The target is the flagellar protein FlhE from Alcaligenes.

Target sequence: MKIRFSIASITFIIIQFFSLTSPAYAAASFWTGLQTIKLTSLGMHQFSYNPIQLGHTIPAGAKIHRIEAHMEGDQIDRIASQTYVCWNGTTQCVQMYGKHLTTRFFNDFDASKPIYVVVRVDNFGGLYPPAFSPTSVTVYYTY

Starting nanobody, numbered sequentially like the target: QVQLVESGGGLVQPGRSLRLSCAASGYTISEHAMAWYRQAPGKQRELVASIHYNGTANYADSVKGRFTISRDNGKNTVYLQMNSLKPEDTAVYYCNVPSRNYWGQGTQVTVSS

Predicted complex (target, then binder):
């Protein structure tokens, strides 16, 4: 005599309604700050590039995608210095070798925060201070 | 030596179209933003349009829907298509590399009835 046991399987059917829509175009923009930096002495100098104070409107949730920094002019070629590009203060930095930097180091960071160019002058190389360099920072972002 | 050379400006009647070109030499534009500015007599230079290195464009409100910025990285060239031109669009138009502060010499656009 065989007793049949029916086990009722509870199957959860998840009906997902997938709407096929065209992907939204990625929103992207950039901001640039330009100032002539002035190096007056040996040691540390700090230059702020604040997009809000420069009059840029940065969309909420804007994320850094790449940064460029450029030091122009011939005087910077004559001095011995170390240069850093920093995000939102001077504790999160990447070193800039030479006069030009392109970096993804700050990717996904808040694009509305200031960027700092920090220069330590070790030697003026025969220049009588101050030394000047038109120096730009460009922050490319998505949102 | 970096050069930006604008072309395609001229005298046109209102409602007509012009296409500006900016050919870059001594600098590869593919990794950089490009921009068009304009300056009317007695006015400050103003941003007209910019284009991200990924191709995304942004426009001043006064030209949105009428002007289109585009790039051809293979030709190292950026364009500004200007439709439905108005007398208010009369200006010298400048090509610019924002990240390096490079500027062309400009091309005159005059919209006159």
């Amino acid at each position: 005599m065989k007793i049949r046991f029916s086990i009722a399987s509870i199957t959860f059917i998840i009906i997902q309604f997938f709407s096929l829509t065209s992907p939204a175009y990625a929103a992207a923009s950039f901001w640039t700050g330009l100032q002539t930096i002035k190096l007056t002495s040996l040691g540390m100098h700090q230059f702020s590039y604040n997009p809000i104070q420069l009059g840029h409107t940065i969309p909420a949730g804007a994320k850094i995608h790449r940064i460029e920094a450029h030091m122009e002019g011939d005087q910077i070629d004559r001095i011995a210095s170390q240069t850093y590009v920093c995000w939102n203060g001077t504790t999160q930095c990447v070193q800039m070798y030479g006069k030009h930097l392109t970096t993804r180091f700050f990717n996904d960071f808040d694009a509305s925060k200031p960027i700092y160019v920090v220069v330590r002058v070790d030697n003026f190389g025969g220049l009588y201070p101050p030394a000047f360099s038109p120096t730009s920072v460009t922050v490319y972002y998505t949102y | 030596q970096v050069q930006l050379v604008e072309s395609g400006g001229g005298l046109v009647q209102p409602g007509r179209s012009l296409r500006l070109s900016c050919a870059a030499s001594g600098y590869t534009i593919s990794e950089h933003a490009m921009a068009w500015y304009r300056q009317a007599p007695g006015k400050q230079r103003e941003l007209v349009a910019s284009i991200h290195y990924n191709g995304t464009a942004n426009y001043a409100d006064s030209v949105k829907g009428r002007f289109t910025i585009s790039r051809d990285n293979g030709k190292n060239t950026v364009y500004l298509q200007m439709n439905s031109l108005k007398p208010e669009d009369t200006a010298v138009y400048y090509c610019n590399v924002p990240s390096r502060n490079y500027w062309g010499q400009g091309t005159q656009v005059t919209v006159s009835s």

All structures and binding effects here are computed, and nothing has been measured in a laboratory.

Q: In the binder, CDR1 Ala33 packs against target Phe30 and Tyr140, hydrogen-bonding to Tyr140 through its backbone. CDR3 Arg100 lies against target His70 and forms a salt bridge with Glu72. Would A33D+R100L be predicted to help or hurt the interaction?

A: Hurt, badly. No reliable complex emerges, so the starting design remains the running best. Burying a charge against aromatic rings and removing a salt bridge could each be responsible.

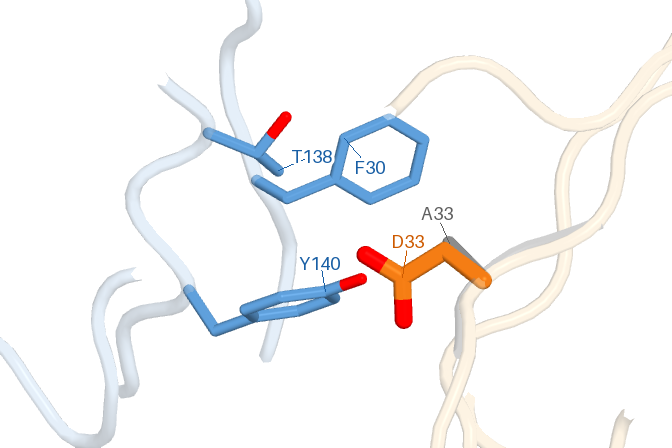
A33D overlaid on the earlier pose, with the old side chain gray, the new one orange, and target Phe30, Thr138 and Tyr140 blue. In every panel, a dashed line is a polar contact in that particular model; a bond that most other predictions lack is treated as absent in the text.

Q: In CDR2, binder His52 touches target Ala28, Ser29 and Tyr140, while binder Tyr53 hydrogen-bonds to target His65 and rests on Arg66 and Tyr140. If I introduce H52S+Y53R, does predicted binding go down?

A: Yes, it drops steeply, with no dependable pose. Serine offers less packing surface, and the new arginine may repel target Arg66.

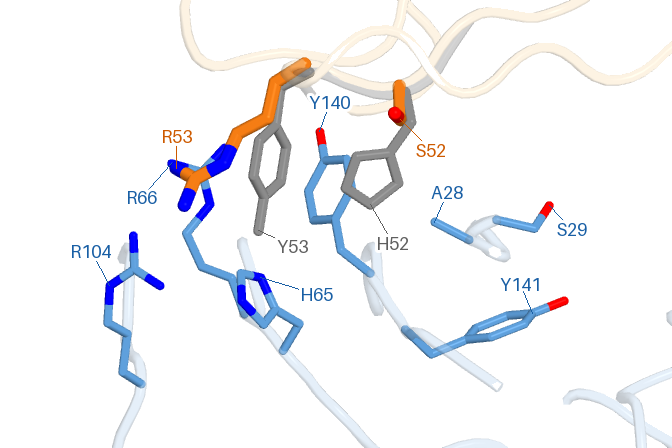
H52S+Y53R overlaid on the earlier pose near target Ala28, Ser29, His65, Arg66 and Tyr140.

Q: Binder Ser50, in CDR2, sits against target Phe30. What is the predicted outcome of S50R on complex formation?

A: Complex formation is predicted to be strongly disfavoured, and the binder's placement becomes uncertain. A long, charged side chain probably cannot fit against this ring.

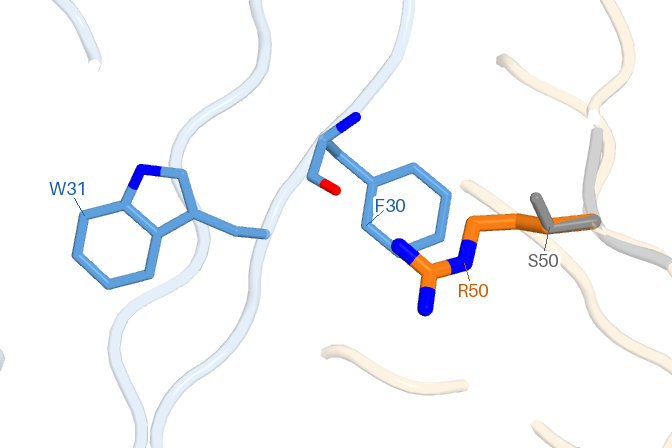
S50R overlaid on the earlier pose beside target Phe30 and Trp31.

Q: Binder Tyr53 contacts target His65, Arg66 and Tyr140. Is the Y53I variant predicted to bind more strongly?

A: No, it appears to bind much more weakly, without a convincing pose. Isoleucine branches close to the backbone and may fit poorly in the space the flat ring occupies.

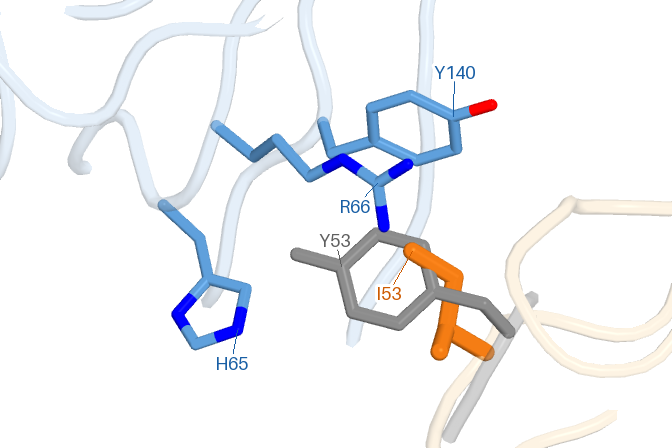
Y53I with target His65, Arg66 and Tyr140.

Q: Binder Ala33 lies against target Phe30 and Tyr140. Binder Ser99, in CDR3, hydrogen-bonds to target Glu68, makes a backbone hydrogen bond with Ser136 and touches Thr138. Is predicted binding enhanced by A33L+S99L?

A: No, it is greatly diminished, and no clear binding mode remains. Either leucine could crowd the interface, and the one at 99 cannot replace serine's bond to target Glu68.

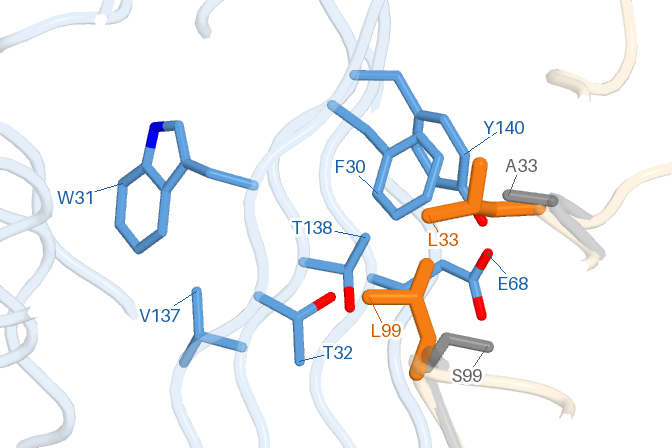
A33L+S99L overlaid on the earlier pose near target Phe30, Glu68, Thr138 and Tyr140.

Q: Binder His32, in CDR1, hydrogen-bonds to target Glu68, and binder Pro98, in CDR3, packs against target Phe30. Would H32W+P98H be expected to help or hurt?

A: Hurt, severely. The complex cannot be modelled with confidence. Both mutations add bulk, and losing proline may also loosen CDR3.

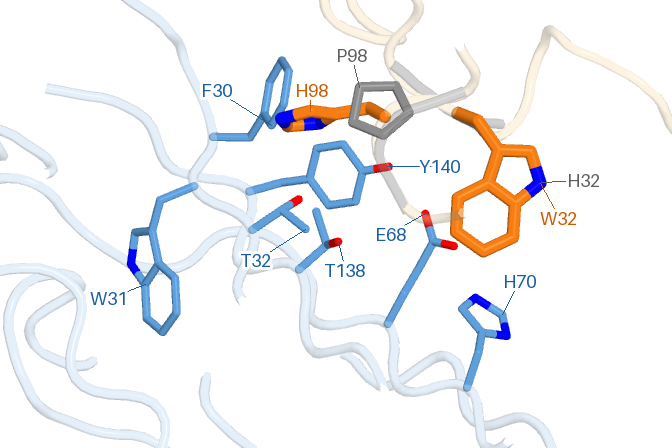
H32W+P98H overlaid on the earlier pose near target Phe30, Thr32, Glu68 and Tyr140.

Q: Binder Arg100 meets target His70 and Glu72. If I introduce R100S, does predicted binding go down?

A: Yes, sharply, leaving no trustworthy pose. This single mutation suggests that arginine itself matters, since serine has neither the reach to cover target His70 nor the charge to pair with Glu72.

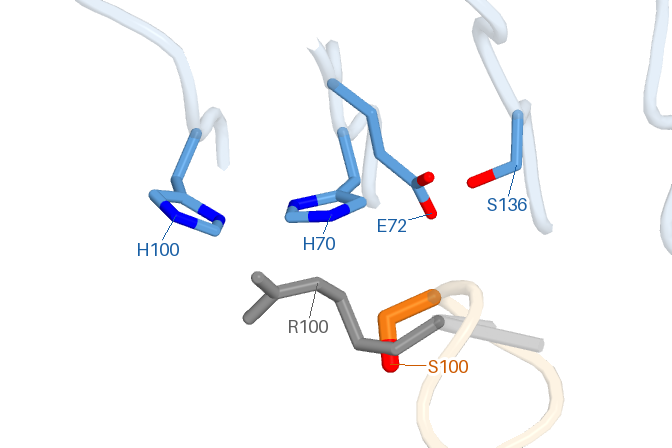
R100S with target His70, Glu72, His100 and Ser136.

Q: Binder Tyr53 rests by target His65, Arg66 and Tyr140, and binder Arg100 by target His70 and Glu72. What does Y53L+R100N do to predicted complex formation?

A: It is heavily disfavoured, and the docking is unreliable. Neutral asparagine cannot form the salt bridge, which may be explanation enough, so leucine's effect is unclear.

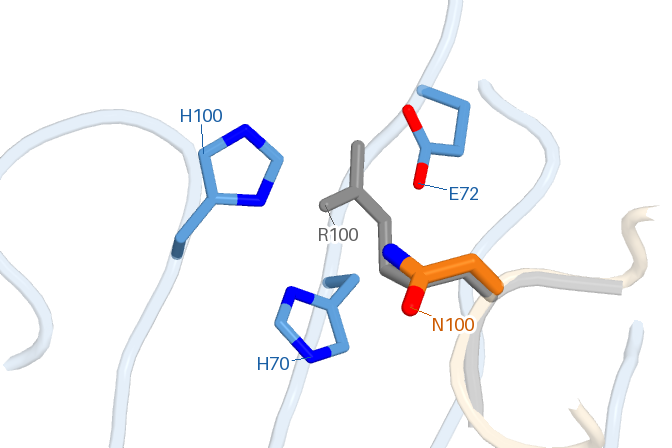
R100N overlaid on the earlier pose near target His70, Glu72 and His100.

Q: Binder Thr56, in CDR2, touches target Ala28, while binder Arg100 pairs with target Glu72. Is T56L+R100W predicted to bind more strongly?

A: No, it appears far weaker, with no settled orientation. Tryptophan might stack on target His70 but supplies no positive charge. The leucine cannot be judged separately.

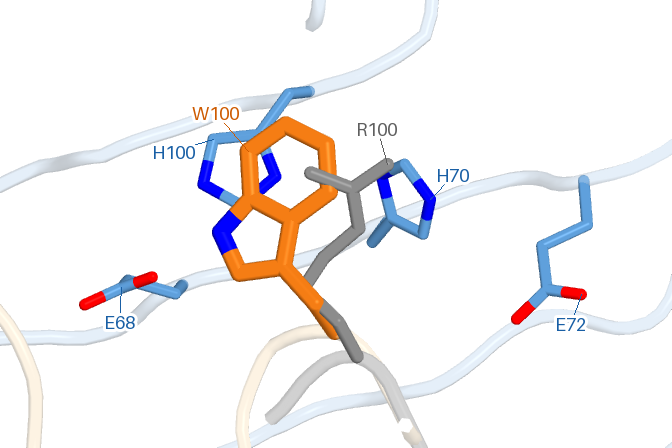
R100W with target Glu68, His70, Glu72 and His100.

Q: Binder Ala33 contacts target Phe30 and Tyr140, and binder Thr56 contacts target Ala28. Is modelled binding enhanced by A33I+T56A?

A: No, it is much diminished, and no credible complex forms. This third enlargement of Ala33 again suggests a tight space, although each has come with a second mutation.

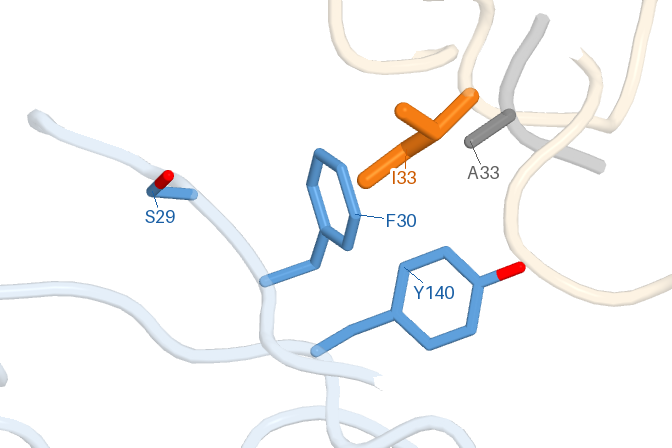
A33I with target Ser29, Phe30 and Tyr140.

Q: Binder His32 hydrogen-bonds to target Glu68. Binder Tyr53 does so to target His65, while packing on Arg66 and Tyr140. Would H32S+Y53F be predicted to help or hurt?

A: Help, and this variant becomes the running best. Binder Ser32 only grazes target Arg66 and Tyr140, while binder Phe53 packs against His65, Arg66 and Tyr140. Both side-chain hydrogen bonds seem dispensable. Fewer polar groups may need to shed water, but neither mutation can be credited alone.

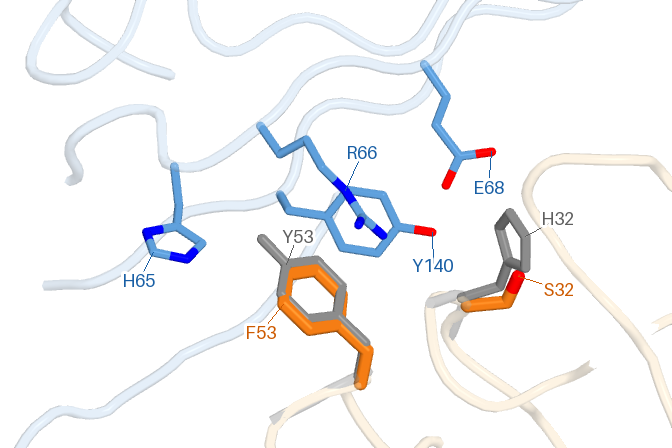
H32S+Y53F with target His65, Arg66, Glu68 and Tyr140.

Q: In CDR3, binder Arg100 contacts target His70 and Glu72, and binder Asn101 touches target Leu34. If I add R100W+N101L to the running best, does predicted binding go down?

A: Yes, it plunges, and the pose is in doubt. Leucine looks a reasonable partner for target Leu34, but losing the arginine could mask any benefit.

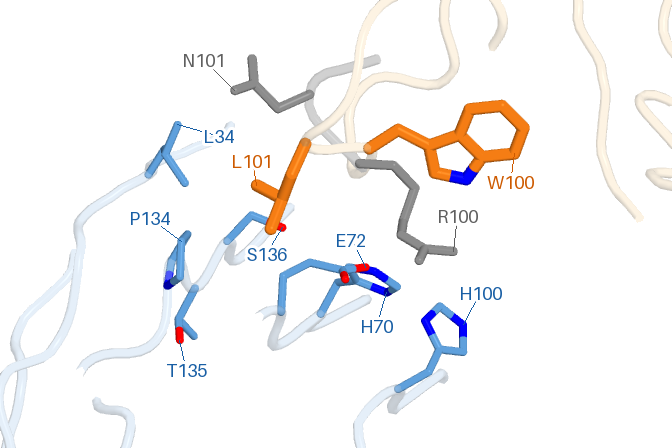
R100W+N101L with target Leu34, His70, Glu72 and Ser136.

Q: Binder Asn54, in CDR2, just brushes target Ala28, and binder Asn101 rests on target Leu34. What is the predicted outcome of N54D+N101S?

A: Complex formation is strongly disfavoured, with no firm placement. These modest contacts do not readily explain so large a loss.

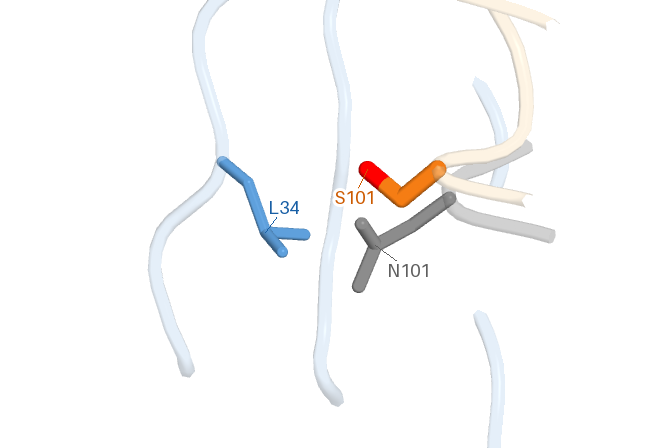
N101S beside target Leu34.

Q: Binder Glu31, in CDR1, holds target Arg66 by a salt bridge and a backbone hydrogen bond, while binder Arg100 pairs with target Glu72. Is E31W+R100D predicted to bind more strongly?

A: No, it appears far weaker, and no reliable arrangement is found. Neither salt bridge can form, and the aspartate probably repels target Glu72.

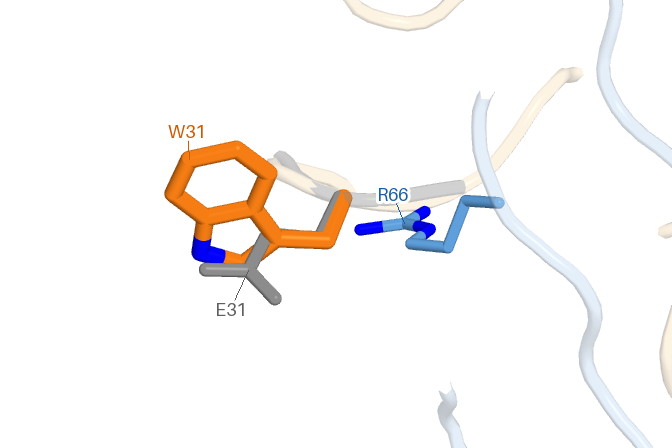
E31W overlaid on the earlier pose beside target Arg66.

Q: Binder Asn54 lightly touches target Ala28, and binder Ser99 contacts target Glu68, Ser136 and Thr138. Is predicted binding enhanced by N54D+S99N?

A: No, it is sharply diminished, without a well-defined complex. Asparagine may be too large for serine's niche, but N54D appears in both of its poor variants with a partner mutation and could itself be the cause.

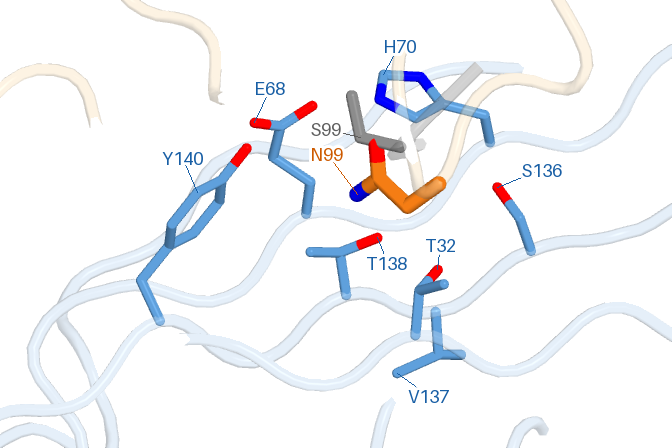
S99N overlaid on the earlier pose near target Glu68, Ser136 and Thr138.

Q: Binder Ser50 packs against target Phe30. Would S50V be expected to help or hurt?

A: Hurt, greatly, leaving the pose unresolved. Valine might seem suited to an aromatic neighbour, but this result and S50R together suggest little room beyond serine, or a need for its hydroxyl.

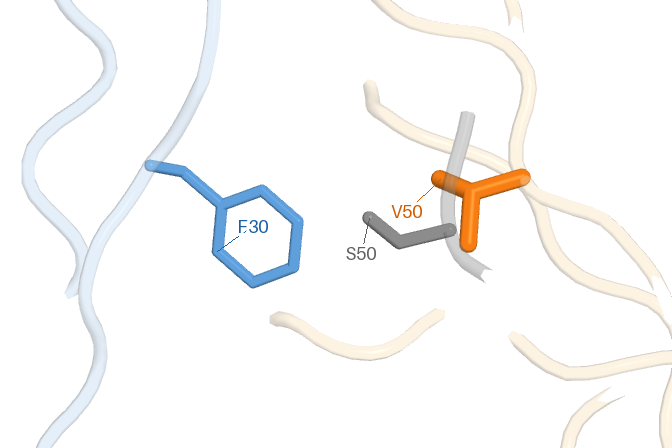
S50V beside target Phe30.

Q: Binder Thr56 lies against target Ala28. If I introduce T56S, does predicted binding go down?

A: No, it goes up, and T56S joins the running best. Binder Ser56 still packs against target Ala28, so the contacts do not explain the gain. Dropping a methyl group while keeping the hydroxyl may let the loop settle more easily.

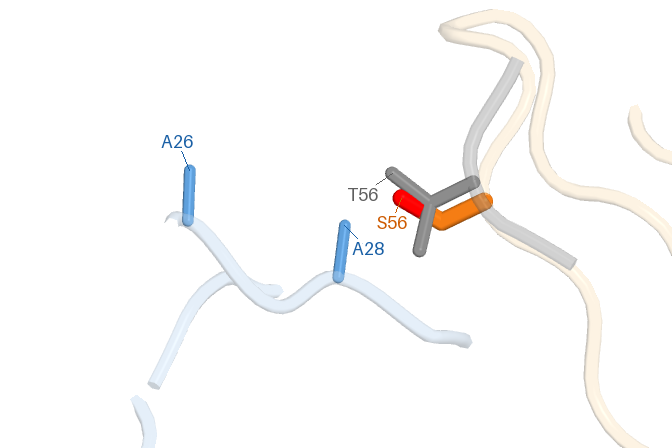
T56S with target Ala26 and Ala28.

Q: Binder Ala33 packs on target Phe30 and Tyr140, with a backbone hydrogen bond to the latter. Binder Phe53 covers target His65, Arg66 and Tyr140. What is the predicted outcome of A33G+F53P on complex formation?

A: It is favoured, and both mutations are kept. Gly33 retains just the backbone bond, and Pro53 packs only on target Tyr140. Binder His52 leaves Tyr140 and gains a hydrogen bond to target His65, while binder Glu31 loses its salt bridge with target Arg66. Smaller side chains and a stiffer CDR2 may allow a closer fit, though the two mutations cannot be separated.

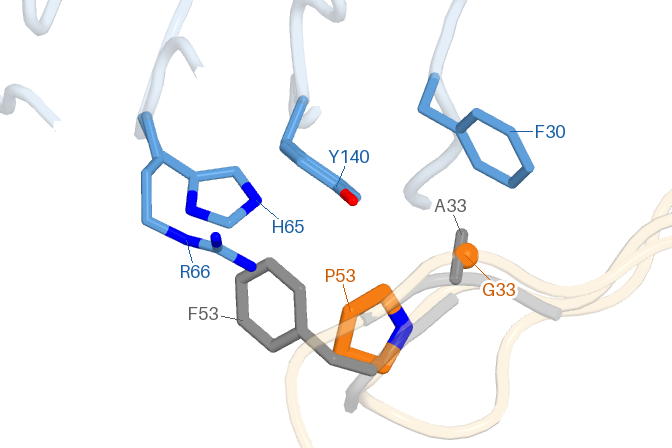
A33G+F53P with target Phe30, His65, Arg66 and Tyr140.

The overall best design carries H32S+A33G+Y53P+T56S relative to the start. It is predicted to bind far better, with a confidently modelled interface.

Final sequence: QVQLVESGGGLVQPGRSLRLSCAASGYTISESGMAWYRQAPGKQRELVASIHPNGSANYADSVKGRFTISRDNGKNTVYLQMNSLKPEDTAVYYCNVPSRNYWGQGTQVTVSS

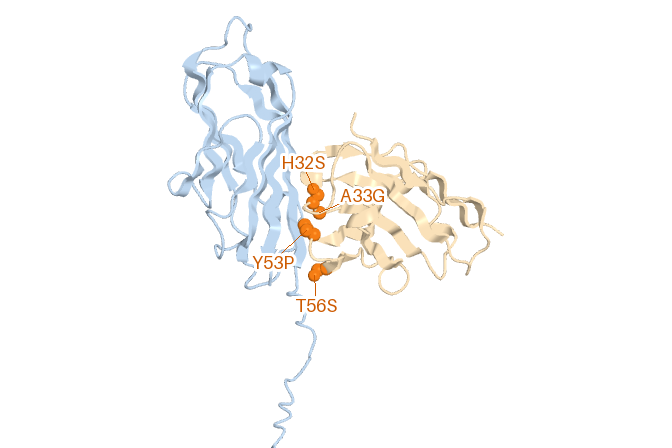
The final complex, with the target pale blue, the binder pale orange and the side chains that differ from the start as orange spheres.

For this target, the predictions favour compact side chains around its Phe30 and Tyr140: serine at binder position 50, proline at 98, and glycine or alanine at 33, whose backbone bonds to Tyr140. At binder position 53 they accept phenylalanine alongside Ser32, or proline once Gly33 is also present, so an aromatic ring is not essential.

Polar contacts surround this centre. In CDR3, the predictions favour arginine at 100 for target His70 and Glu72, and serine at 99 for target Glu68, with binder Asn101 resting on target Leu34. In the final CDR2, binder Asn54 and Ser56 hydrogen-bond to the backbone of target Ala26, binder Asn58 to target Ser29, and binder His52 to target His65. Binder Glu31 keeps its backbone bond to target Arg66, though its salt bridge seems expendable.

The predictions most clearly disfavour replacing binder Arg100, enlarging Ser50 or placing isoleucine at 53. Extra bulk at 33 or 99 and aspartate at 54 also look risky, but that evidence comes only from double mutations.